# Shaping a minibinder against a DUF488 family protein

This site poses a mixed chemical problem: a helical surface of small and nonpolar side chains, bordered by charged residues and a loop. A binder has to cover the nonpolar part while accommodating polar groups that are otherwise comfortable in water. The target is a DUF488 family protein from Corynebacterium, and the binder is a 75-residue minibinder.

Target sequence: MSLENRVTNPDGSITAVPVASYPVRRHEILLFRVFDVRGEQGGEGTARPAAFSVLADRLWPRGISKEDLQPDLWEKQLCPSKELREEFHDGLSFDEFSQRYRSELDQRAANGELADAMTTLSKAAGQGNIALLFAGKDTEHTHARVLAQWLVEAVSADADS

Starting binder: MKFEIDESVFDTEEAKKAYKEIRKILKEIAEKYPDKAGALARLYFRMVALIDFGVTDLEKLKKLLEKRFERVLKQ

All structures and binding outcomes here are computed, and none has been measured.

At the start, the binder meets the target through helix 2 and its N-terminal loop. Each trial alters the reference, meaning the best design so far, and is compared with it.

## Helix 2

What does F45Q+D52N do on helix 2? The pair is predicted to weaken binding. In the reference, F45 lies against target A109, M118 and A154, and D52 forms a salt bridge with target K123. The variant has no reliable placement. A polar amide plausibly suits that nonpolar patch less than a phenyl ring does, but the two changes cannot be separated.

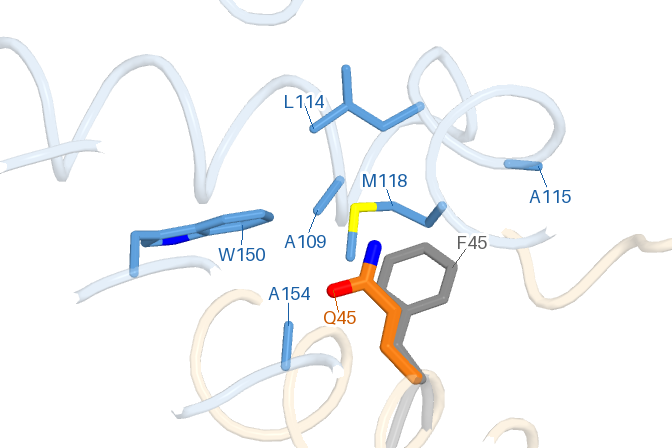
F45Q laid onto the earlier pose, with the old side chain gray, the new one orange, and target residues including A109, M118 and A154 blue. Throughout, dashed lines are the polar contacts of just the one model drawn; only those that persist from model to model count as bonds in the text.

How does F45N+D52I fare at the same positions? It ranks worse, and its pose is uncertain. Isoleucine removes the charge facing target K123, while asparagine is polar and much smaller than the ring it replaces. Both trials lose F45, which casts suspicion on that loss without isolating it.

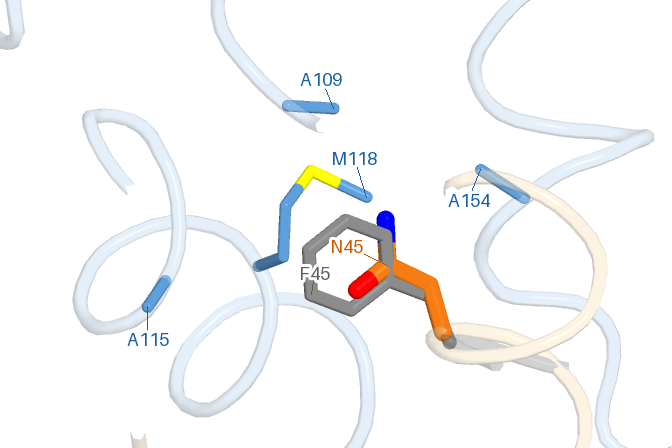
F45N with target A109, A115, M118 and A154.

What about A37F+G38N, earlier in the helix? This is computed to be unfavorable. A37 only grazes target A110, and G38 grazes target D106 and A110. The variant cannot be placed with confidence, so crowding by one or both larger side chains is only an inference.

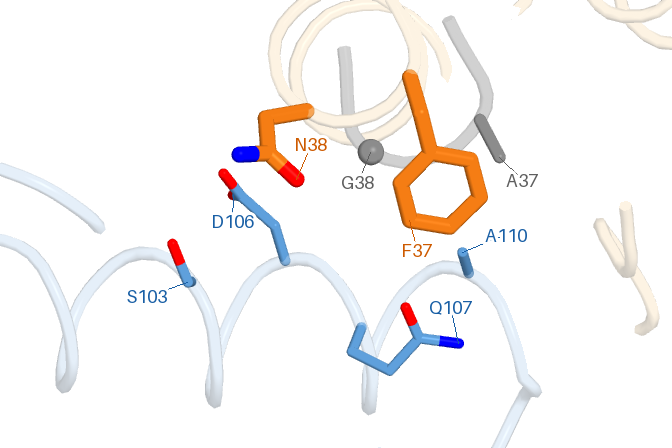
A37F+G38N with target S103, D106, Q107 and A110.

What follows from the charge reversal R46D? The variant is predicted to bind worse, with no dependable pose. R46 rests against target S156 and makes a backbone-to-backbone hydrogen bond with target A154. Aspartate could keep that bond in principle, but it is shorter and may be repelled by target E153 and D158.

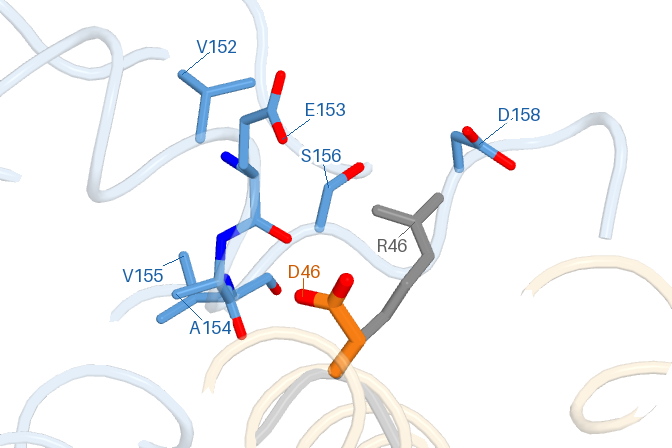
R46D laid onto the earlier pose, with target E153, A154, S156 and D158.

How does A49Q compare? It is inferior by the score. The methyl group of A49 sits against target V155, and no trustworthy arrangement emerges with glutamine. The space may be too tight for a longer side chain.

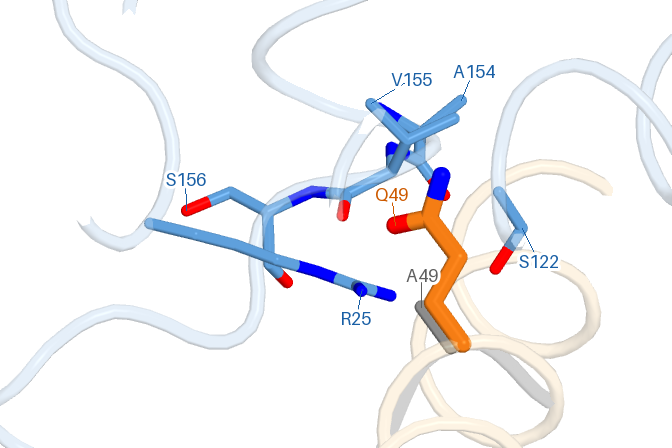
A49Q laid onto the earlier pose, with target R25, S122 and V155.

## The N-terminal loop and helix 2

Does I5V, in the binder's loop, matter? It ranks about the same, so the reference stays. Both isoleucine and valine merely brush target T119, which suggests that the missing carbon contributes little.

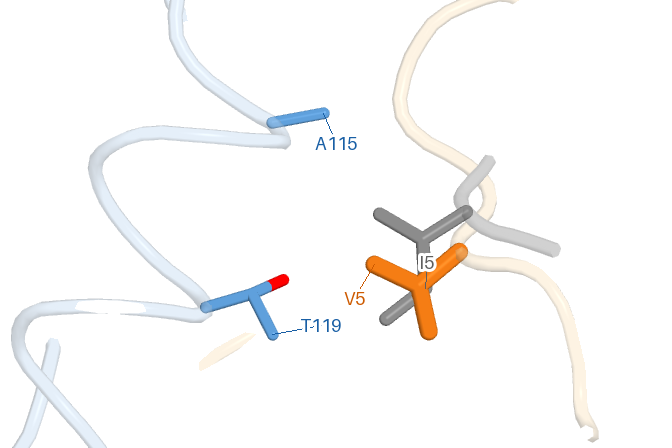
I5V with target A115 and T119.

What does A37K do by itself on helix 2? It is predicted to weaken binding. Alanine's glancing contact with target A110 gives way to an uncertain pose. Both variants with a large residue at position 37 fall behind, hinting at a preference for a small one, though so faint a contact explains little.

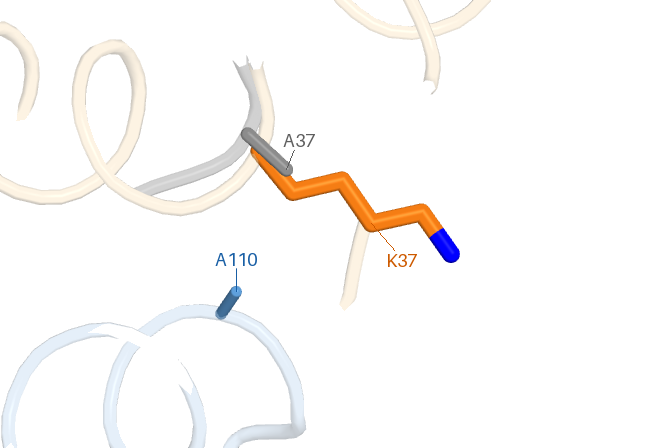
A37K with target A110.

And R42M+F45W, in the middle of that helix? The pair ranks worse and yields no reliable complex. R42 forms salt bridges with target D106 and E153 and leans on target W150. Methionine cannot pair with those acids, and tryptophan may overfill the place F45 occupies by target M118 and A154. Either could be responsible.

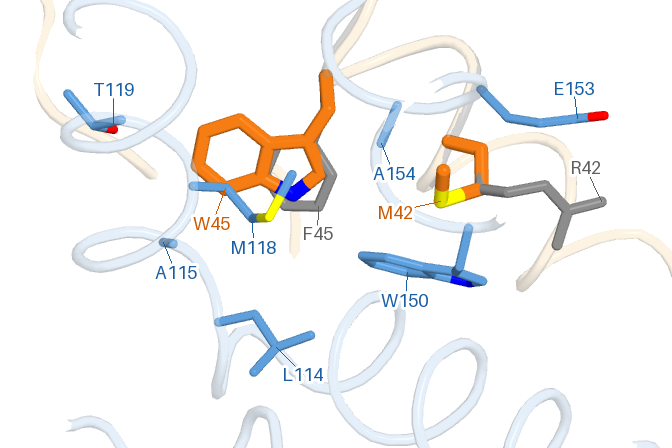
R42M+F45W laid onto the earlier pose, with target M118, W150, E153 and A154.

## Helix 3

What happens with L64D on helix 3? It is predicted to bind far better and becomes the reference. Neither leucine nor aspartate holds a steady contact with the target, so local contacts do not explain the gain. The differences appear in the binder's N-terminal loop: F3 leaves target A109 and A110, while M1 settles against A110, K2 makes a backbone-to-backbone hydrogen bond with it, and E4 meets target G112. The change may act indirectly, by altering how the binder presents this loop.

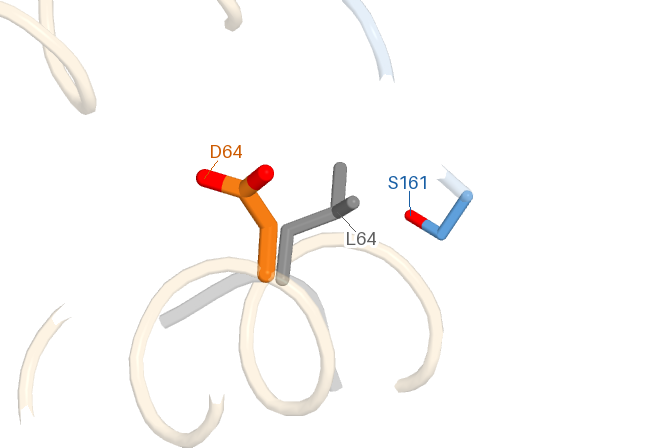
L64D with target S161.

## The alanines of helix 2

With L64D carried forward, how does A49L do? It ranks far worse. Alanine's contact with target V155 is replaced by a complex too uncertain to read. Since nonpolar leucine and polar glutamine both lose, size is a likelier obstacle than polarity.

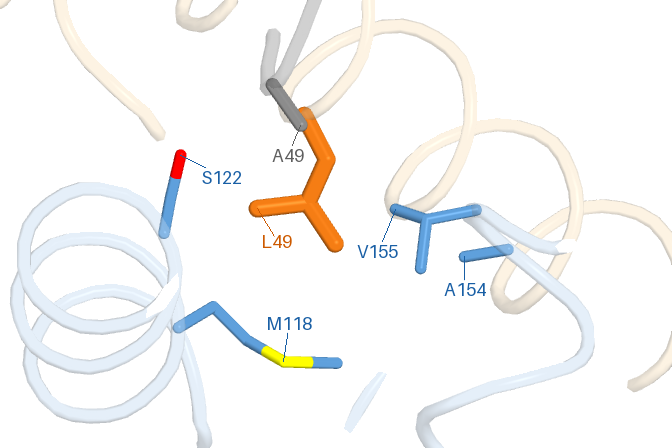
A49L with target M118, S122, A154 and V155.

What is the effect of A41F? It is computed to be strongly unfavorable. A41 nestles against target A109 and A110, whereas the variant finds no convincing position. Facing alanines let helices approach closely, and a phenyl ring would probably force them apart.

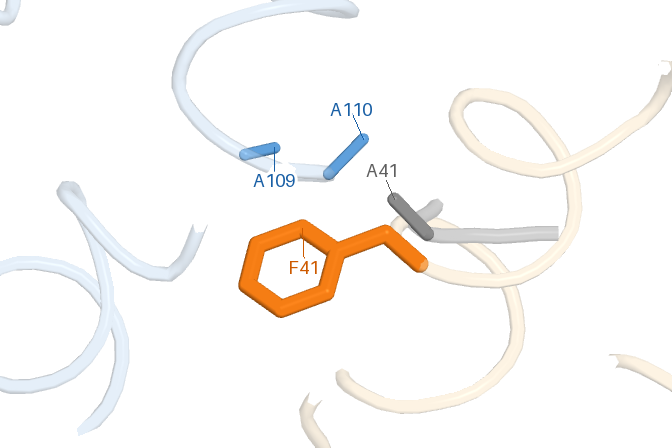
A41F with target A109 and A110.

What if A49G removes a side chain altogether? The design is predicted to bind far worse. Glycine makes a backbone hydrogen bond to target R25, but the contact with target V155 goes, and binder F45 loses a contact with target W150. Glycine also tends to destabilize helices. Taken with the larger replacements, this suggests that position 49 has a methyl-sized space to fill.

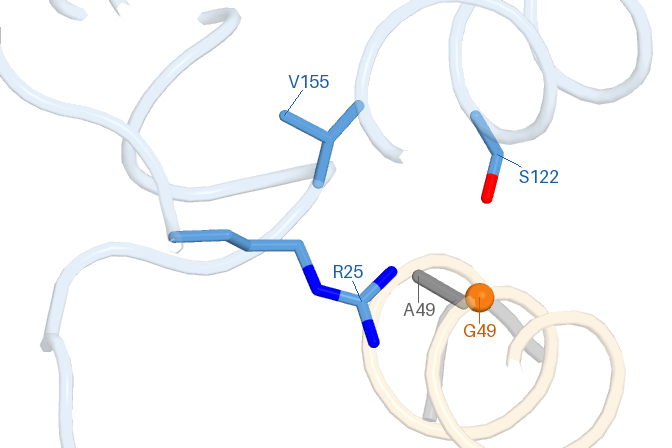
A49G with target R25, S122 and V155.

## The rim of the interface

How does E4P+F53R, in the loop and helix 2, compare? It is superior by the score, and both changes join L64D in the reference. P4 keeps the contact E4 has with target G112 and adds target A115. Where F53 lies against target R25, A125 and G126, R53 hydrogen-bonds to the backbone of target S122 and V155 and touches target A157. Meanwhile, binder I5 leaves target A115, and V9 loses its contact with target T119 and its hydrogen bond to target K123. Proline may stiffen the loop, and arginine suits exposed carbonyls, but neither can take sole credit.

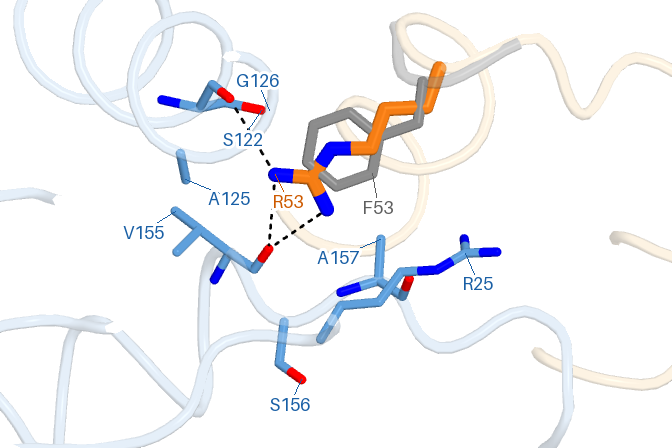
F53R with target R25, S122, G126, V155 and A157.

What does R42M do when F45 is left alone? It is predicted to weaken binding. Methionine lies against target W150, E153 and A154, but arginine's salt bridges to target D106 and E153 are gone. Binder R46 also loses its hydrogen bonds to the backbone of target A154 and S156. Nonpolar contact apparently does not make up for charge pairing here.

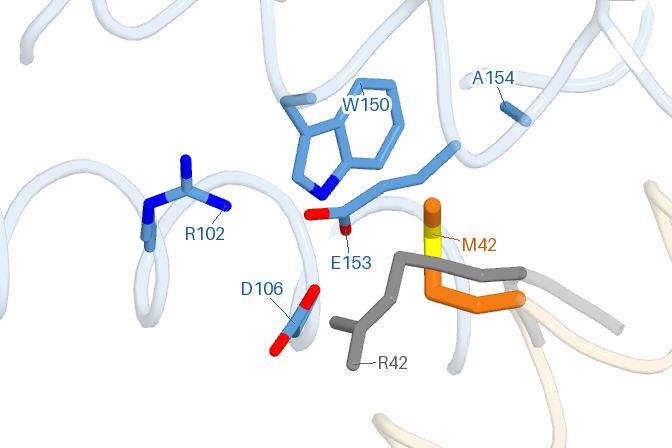
R42M with target D106, W150, E153 and A154.

Where does R53P rank? It ranks worse. Proline makes no lasting target contact, giving up arginine's hydrogen bonds to target S122 and V155 and its contact with target A157. Binder D52 loses its salt bridge too. Elsewhere, R46 gains contact with target S156, and A49 touches target V155 and hydrogen-bonds to target R25. These gains seem insufficient, and proline may also distort the helix.

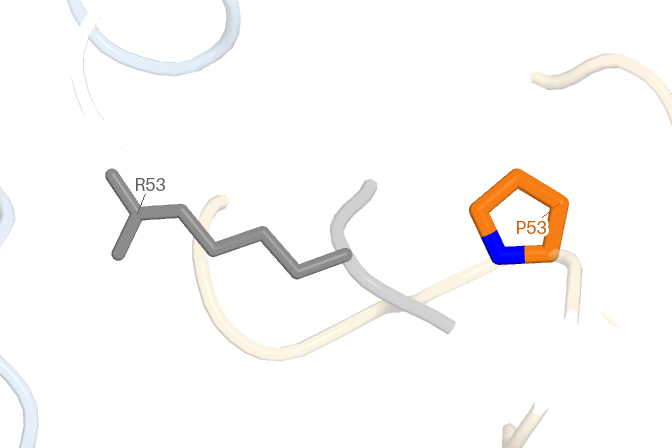
R53P with the old binder laid onto the new pose and no target residue near enough to draw.

What comes of D52L on helix 2? It is predicted to strengthen binding and is kept. The salt bridge with target K123 becomes a packing contact with the same lysine, although binder R53 loses its hydrogen bond to target S122. Lysine has a long hydrocarbon stem, and covering it may be worth more than a salt bridge that competes with water. Leucine also favors helices. In hindsight, losing F45 is the likelier cause of the first two setbacks.

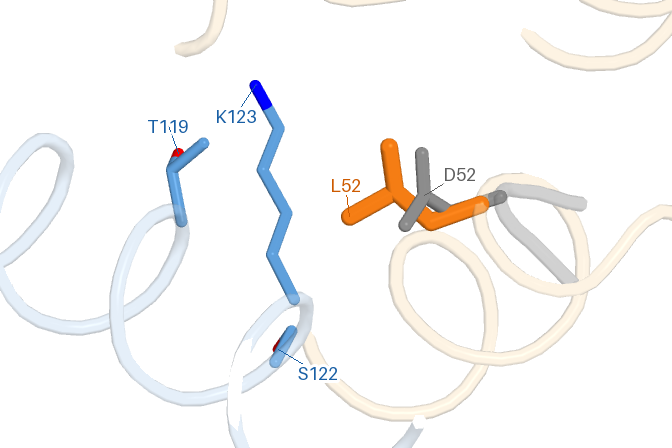
D52L with target T119, S122 and K123.

## The whole interface

The best design overall carries E4P+D52L+F53R+L64D. It is predicted to bind far better than the start, and its interface is modelled with confidence.

Final binder: MKFPIDESVFDTEEAKKAYKEIRKILKEIAEKYPDKAGALARLYFRMVALILRGVTDLEKLKKDLEKRFERVLKQ

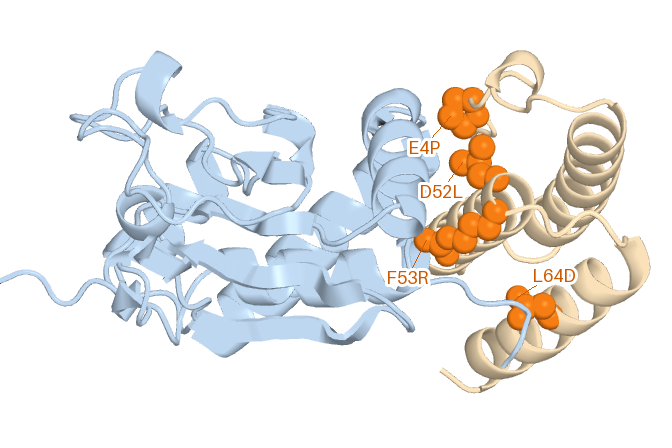
The final complex, with the target pale blue, the binder pale orange, and side chains that differ from the start as orange spheres.

The predictions favor a closely fitted helix 2. At its center, F45 covers target A109, A115, M118 and A154, flanked by alanine at 41 against target A109 and A110 and alanine at 49 against target V155. Around them, the preferred residues are arginine at 42 to pair with target D106, leucine at 52 along target K123, and arginine at 53, which now hydrogen-bonds to the backbone of target V155 and A157. The binder's loop adds a backbone hydrogen bond from K2 to target A110 and sets P4 against target G112 and A115, though P4 and R53 are introduced only together. Aspartate at 64 is strongly favored without any steady target contact.

The predictions argue against bulk at 37, 41 or 49, glycine at 49, methionine at 42, aspartate at 46 and proline at 53. Replacing F45 also looks risky, although every such trial includes a second change.